Q: The target is a GAF domain-containing protein from Silvanigrellales, or possibly one domain of it: MIDSYLSSETDWLAQICNVTALLYESLREINWLGFYLLKEKELILGPFQGKMACTRIALDKGVCGAAATQLKTLRVDNVHKFEGHIACDSATFSELVIPLFYPNRKPAIETLIGVLDIDSPVFARFSETDQKGLEKIAELISSKISFPNAPKLFE

The starting design is a 93-residue minibinder: SGLSEEELRRAALEEELREVARETTRLYIALKKSKDPRERARIVRQLYRLLRRMLRIGKKLGDYKELQRKIDVARDIIEEIMRKAREEAAAAN

This is the structural model for those sequences.
């Protein structure tokens, strides 16, 4: 469904807003799902579903910041044990954060679009299978959606 | 949907495991807020019951990899509670 929708709609904001809603609706036992987009040196709140969230996340803060700086997915079974956790929603117990990169580029801070952040009120909600499936969806999103402010990586 | 009897049993056990995990989370939060020793003792007893229930569900499911991971996380939660209780007892001495 997501792939078909992304092929029919061309506006990036409309695309990511509905993708956010579709993902949130498709996943059981989560309380937040959304995107933080890299602008300058921090992550800025993008489209999301769930309660009000932090609008800005420094790259050295929280699971989102750590995933962005480590350039890899972080699957956290217990956020209360995560060093540097930012408690934007006290109901969150586990979290999965997947970095998005511009397509056909090596992962690097210069090719980072942002992160997909998924929170759950249940400990260890996200399995290895969940992670792999959602990483494939994140790759589809980054390949089909023309995010604004494409990096000027080789200027 | 045409699910087999085994698939239906597995789905029910996984739902029960999710329910136990939700209750474990609720009790952990309640324990962090509680300052009453008797209330804390009741919460700890409930957490141990939930851990035992989770272990029984895991054995019934027979898929130990991801379920063992959830069990290990639950055990870590219980051990953290017990560690804090020991620290509080030491501070009272």
């Amino acid at each position: 469904m997501i792939d078909s929708y992304l092929s029919s709609e061309t506006d990036w904001l409309a695309q990511i807003c509905n993708v956010t809603a579709l993902l949130y609706e498709s996943l059981r036992e989560i309380n937040w799902l959304g995107f933080y987009l890299l602008k300058e040196k921090e992550l800025i709140l993008g489209p999301f579903q769930g309660k009000m969230a932090c609008t800005r996340i420094a790259l050295d803060k929280g699971v989102c910041g750590a995933a962005a700086t480590q350039l890899k997915t972080l699957r956290v079974d217990n956020v209360h044990k995560f060093e540097g956790h930012i408690a934007c929603d006290s109901a969150t117990f586990s979290e999965l954060v997947i970095p998005l990169f511009y397509p056909n580029r090596k992962p690097a801070i210069e090719t980072l679009i942002g992160v997909l952040d998924i929170d759950s009120p249940v400990f260890a909600r996200f399995s290895e299978t969940d992670q792999k499936g959602l990483e494939k969806i994140a790759e589809l999103i980054s390949s089909k959606i023309s995010f604004p402010n494409a990096p000027k990586l080789f200027e | 949907s045409g699910l087999s009897e085994e698939e239906l049993r597995r789905a029910a056990l996984e739902e029960e495991l999710r329910e136990v995990a939700r209750e474990t989370t609720r009790l952990y939060i309640a324990l962090k807020k509680s300052k009453d020793p008797r209330e804390r003792a009741r919460i700890v007893r409930q957490l141990y019951r939930l851990l035992r229930r989770m272990l029984r569900i895991g054995k019934k499911l027979g898929d130990y990899k991801e379920l063992q991971r959830k069990i290990d996380v639950a055990r870590d939660i219980i051990e953290e509670i017990m560690r804090k209780a020991r620290e509080e007892a030491a501070a009272a001495n």

Where do they meet?

A: Binder helices 1 and 3 cover a target patch made of F93, on a strand, and the loop from P121 to A124. Around it lie the target's E29, R75, D77, H80, K81 and E128. All structures and outcomes here are computed, so each verdict reflects a modelled interface and no laboratory measurement.

Q: What does A21L+R22Q do to the binder? In helix 1, A21 rests on target F123, while R22 forms a salt bridge with target E29 and touches V122.

A: The predicted effect is neutral, so the start remains the running best. L21 lies against target A124, and Q22 hydrogen-bonds to E29 while still touching V122. That bond may partly replace the salt bridge, or the two mutations may offset each other.

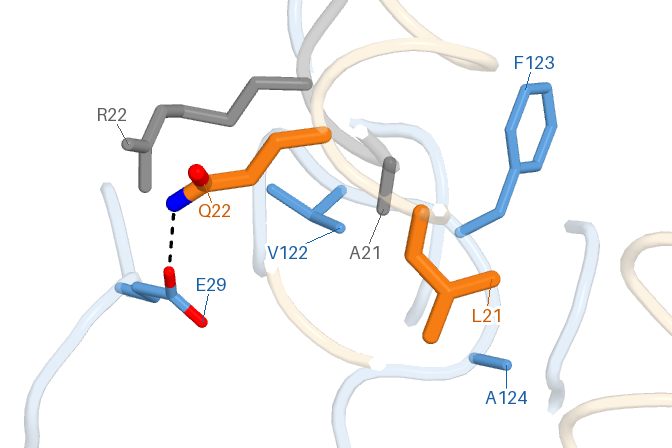
A21L+R22Q near target E29, V122, F123 and A124, with old side chains gray, new ones orange and target residues blue. Throughout, dashed lines are the polar contacts of just the one model drawn; the discussion ignores those that don't recur across predictions.

Q: What about I77Y+E80Y, in helix 3? I77 packs against target F93 and F123, and E80 pairs with target K81.

A: This variant is predicted to bind better and becomes the running best. Y77 keeps both phenylalanines and also reaches target H80. Y80 has no lasting contact, but binder D76 takes over the pairing with K81. The larger ring at 77 plausibly covers more of the aromatic patch, though neither mutation is tested alone.

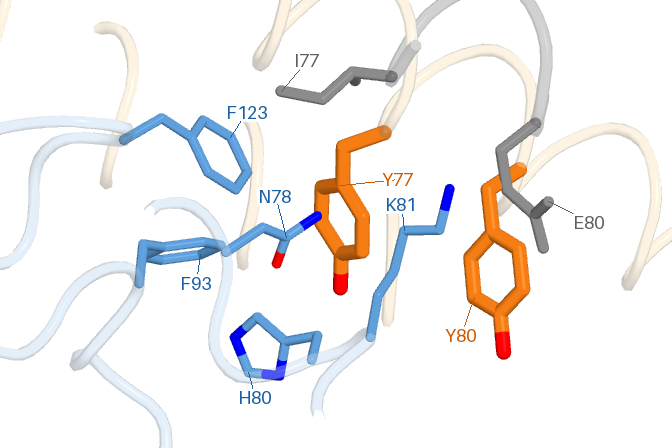
I77Y+E80Y beside target H80, K81, F93 and F123.

Q: And T25F+Y28H+R69T? T25 touches target F93 and P121 and hydrogen-bonds to the P121 backbone, while Y28 lies on F93 and F123. In helix 3, R69 pairs with target D77 and bonds to the backbone of A124 and F126.

A: It ranks far lower, with no reliable binding arrangement, and is dropped. Phenylalanine may crowd the space threonine fits, and the short T69 probably cannot replace arginine's polar contacts. The blame cannot be divided among the three.

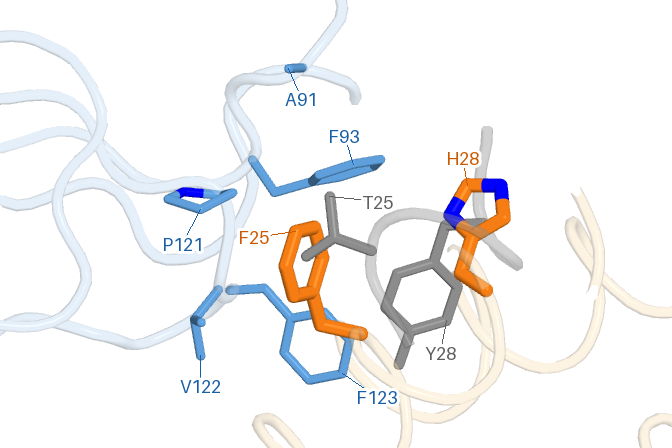
T25F+Y28H with target F93, P121, V122 and F123.

Q: How does R18L+Y28Q+E66A fare? R18 sits against target E29 and the like-charged target R28, Y28 covers F93 and F123, and E66 only grazes target S127.

A: The predicted effect is strongly negative, and the model cannot place the binder with confidence. Like the previous variant, this one puts a more polar residue at binder position 28. That suggests the phenylalanines prefer a nonpolar neighbour, but the other mutations could also be responsible.

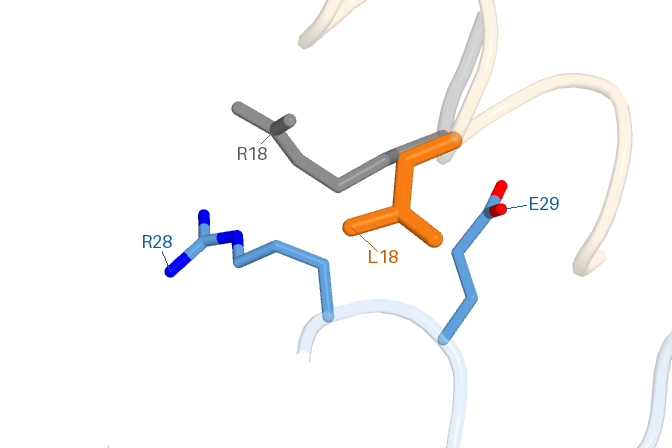
R18L near target R28 and E29, with the variant laid onto the earlier design's pose.

Q: What happens with L51R? L51 is in helix 2 and makes no regular contact with the target.

A: The modelled interaction gets weaker, so leucine stays. R51 does not reach the target either, yet binder Y28 loses target F93 and T25 loses its bond to P121, while other contacts form. A charge here may disturb how the binder's helices pack, though the contacts offer no direct explanation.

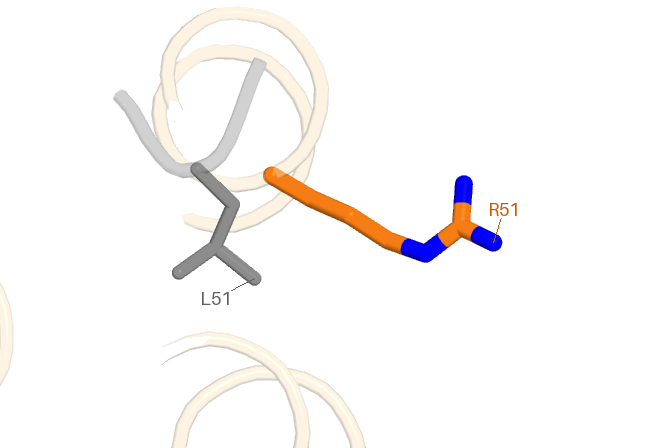
L51R, with the old binder laid onto the new pose and no target residue close enough to draw.

Q: What about V73D+A85K, both in helix 3? V73 packs against target D77, F123 and A124, and A85 is clear of the target.

A: This variant ranks lower and is set aside. The binder shifts, and D73 forms a salt bridge with target K81 but also sits near the negative D77. K85 makes no lasting contact, and binder K70 loses a salt bridge to target E29. The new pairing may not repay what is lost, although A85K could contribute.

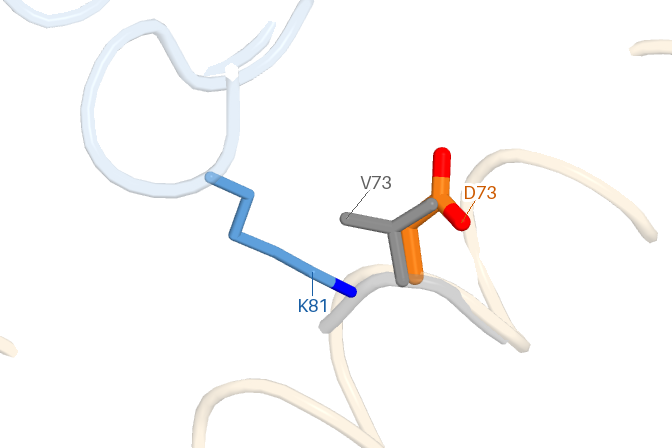
V73D and target K81, with the old binder laid onto the new pose.

Q: And A21Y+P37E+V73D? A21 now just brushes target E29 and V122, P37 in helix 2 is away from the target, and V73 has the same neighbours as before.

A: The predicted effect is positive, and all three enter the running best. The pose shifts again. Y21 packs on target F123 and A124, D73 holds K81 through a salt bridge and a backbone hydrogen bond, and E37 stays off the interface. Since V73D appears in both a loss and a gain, its context seems to matter. Perhaps Y21 supplies the loop packing that valine gives up.

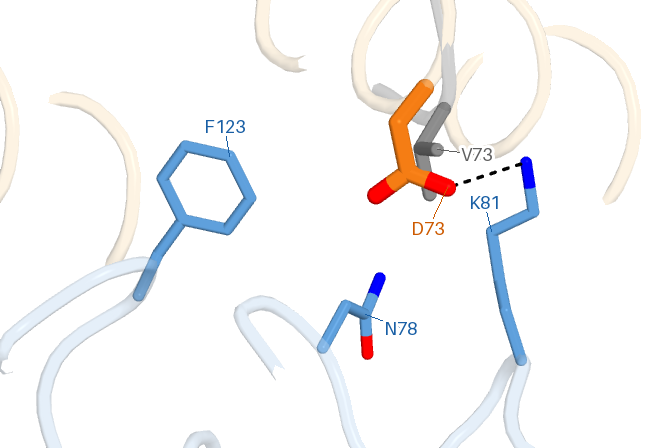
V73D near target N78, K81 and F123, with the old binder laid onto the new pose.

Q: What does Y21A+K70R do? Y21 lies on target F123 and A124. In helix 3, K70 pairs with target D77, close to the positive R75.

A: It is predicted to bind worse, so neither mutation is kept. R70 preserves the salt bridge and adds contact with target A124, whereas A21 only skims V122 and F123. Losing the ring is the likelier cause, though it is not isolated.

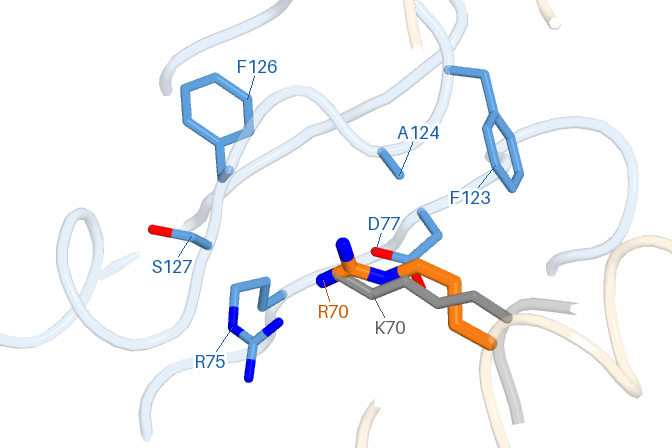
Y21A+K70R, shown at position 70 with target R75, D77, F123 and A124.

Q: What if D73V+Y77I+Y80E restores three starting residues? D73 holds target K81, Y77 touches target N78, H80, K81 and F93, and Y80 has no stable partner.

A: The modelled interaction weakens, and the running best stands. In a shifted pose, V73 and I77 return to target F123, while E80 hardly reaches K81 and binder Y21 loses A124. Engaging the target's N78 to K81 stretch appears more valuable here than extra packing on F123.

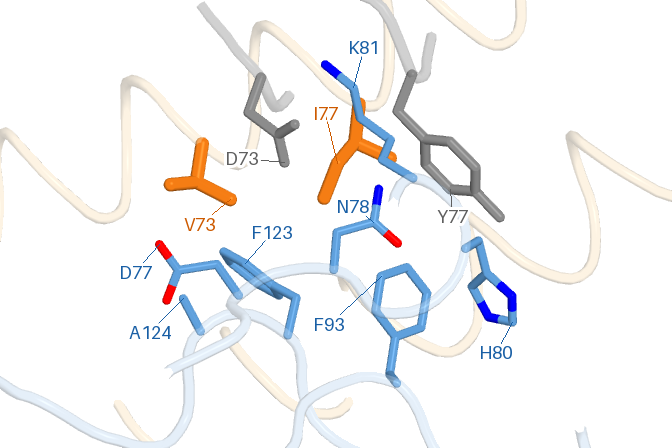
D73V+Y77I among target D77, H80, K81, F93 and F123.

Q: How about I71A+Y80M? Both positions are in helix 3, and neither touches the target consistently.

A: This variant ranks higher and is the new running best. A71 and M80 make no consistent contact either, and binder E66 merely trades one nearby negative charge, target E128, for another, D77. The contacts do not explain the gain.

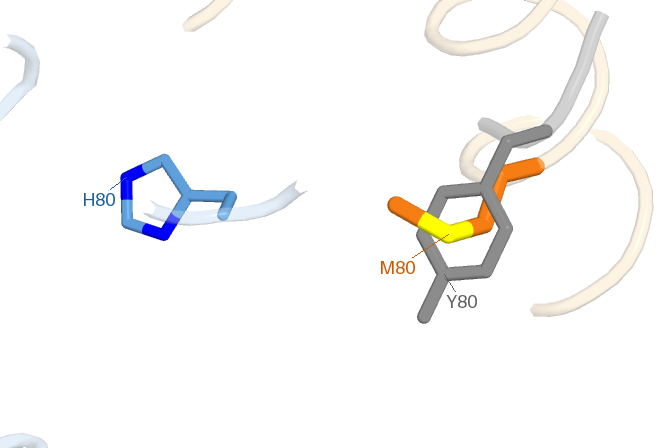
Y80M near target H80.

Q: What does Y77M do alone? Y77 now packs against target H80, K81 and F93.

A: The variant is predicted to bind much worse, so tyrosine stays. M77 retains only H80. This single mutation shows that position 77 matters in the model, probably because a broad, rigid ring spans neighbours that a slender, flexible chain cannot.

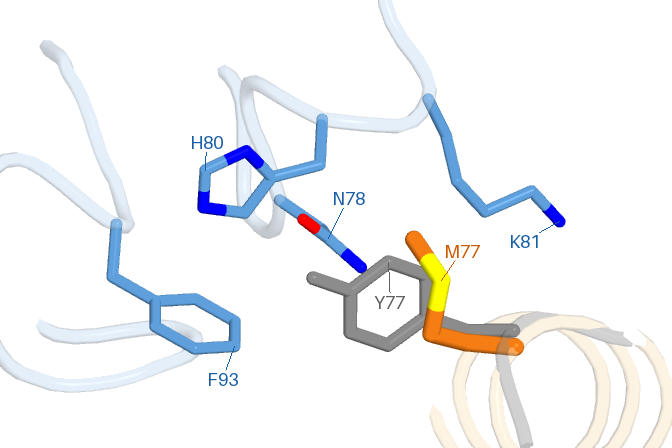
Y77M with target N78, H80, K81 and F93.

Q: And Y21Q+R22E+K70N? Y21 covers target F123 and A124, R22 pairs with target E29, and K70 pairs with target D77.

A: It ranks far lower, with no dependable pose, and is discarded. R22E puts a negative charge where E29 had a positive partner, K70N removes the charge facing D77, and Y21Q removes the ring. Any of these could be costly.

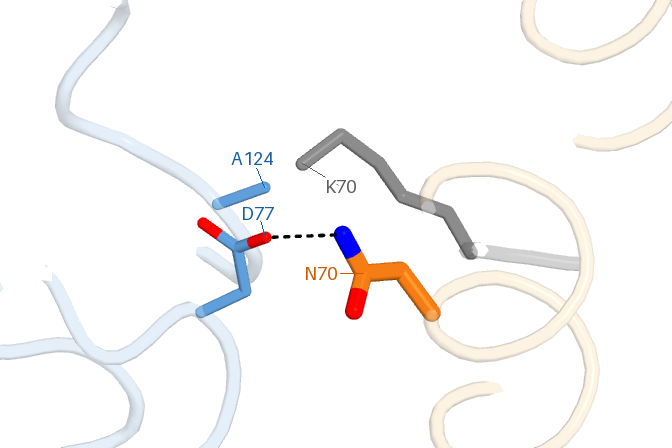
K70N near target D77 and A124.

Q: What about Y21G+Y77K? Y21 sits on target F123 and A124, and Y77 on target H80, K81 and F93.

A: The predicted effect is large and negative, so the running best is unchanged. No trustworthy complex emerges. Glycine offers no side chain and tends to destabilize helices, while lysine would bring a positive charge toward target K81.

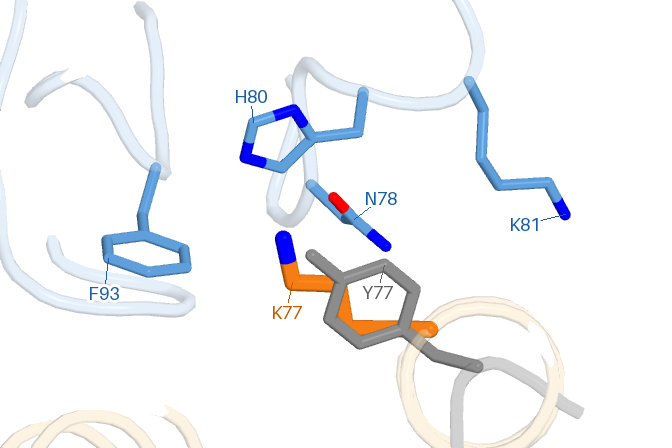
Y77K with target N78, H80, K81 and F93.

Q: How does K32N+Y77S turn out? K32, in helix 1, has no steady partner, and Y77 still touches target H80, K81 and F93.

A: The modelled interaction gets much weaker, and this pair is dropped too. N32 stays off the target, and S77 only brushes target N78 and K81. Serine is probably too small to replace the ring, consistent with the methionine result.

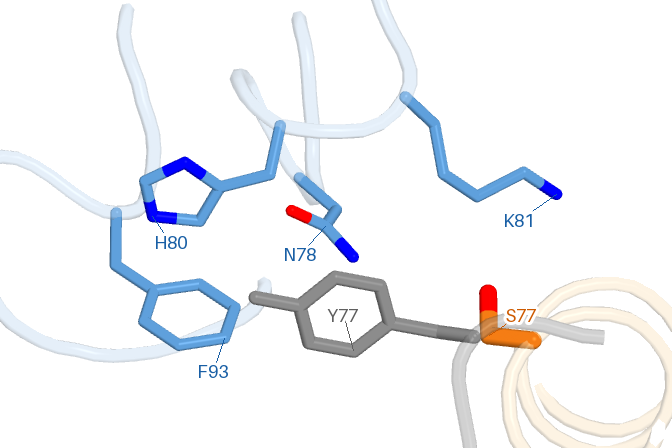
Y77S with target N78, H80, K81 and F93.

Q: What does Y28L do? Binder Y28 packs against target F93 and F123.

A: It is predicted to bind better and becomes the running best. L28 touches only F93. Binder Y77 loses its F93 contact, while E66 gains packing on target S127 and a hydrogen bond to the E128 backbone. A smaller nonpolar side chain may let the binder settle more comfortably, so the ring appears dispensable here.

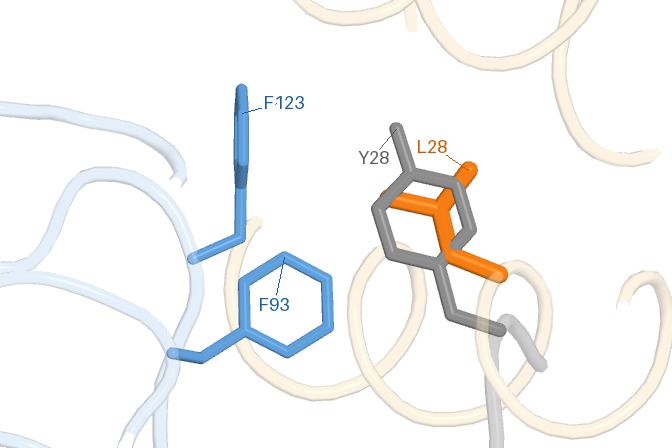
Y28L beside target F93 and F123.

Q: Which design is best overall?

A: The one carrying A21Y+Y28L+P37E+I71A+V73D+I77Y+E80M, which ranks far above the start and has a confidently predicted interface: SGLSEEELRRAALEEELREVYRETTRLLIALKKSKDERERARIVRQLYRLLRRMLRIGKKLGDYKELQRKADDARDYIEMIMRKAREEAAAAN

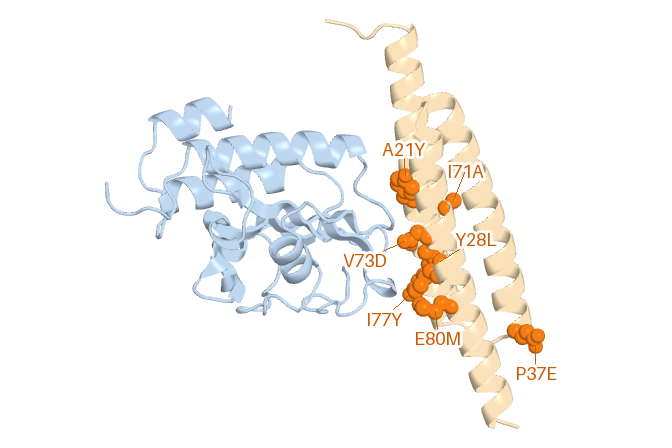
The final complex, with the target pale blue, the binder pale orange and side chains that differ from the start as orange spheres.

Q: What does this target want from a binder?

A: The predictions favor tyrosine at binder position 77, against target N78, H80 and K81, and leucine at 28, against F93. Both are supported by single mutations. Grouped mutations point to an aromatic ring at 21, over target F123 and A124, with the small T25 nearby bonding to the loop's backbone.

Around this core, the preferred model matches charges: binder R22 with target E29, E66 with R75, R69 with E128, K70 with D77, and D73 and D76 with K81. None of these pairs is tested alone, and D73 appears in both a gain and a loss.

The predictions disfavor small or flexible replacements for either tyrosine, and arginine at 51, even though that position is off the interface. Polar residues at 28, a bulky one at 25 and a negative one at 22 also look risky, although each appears only alongside other mutations.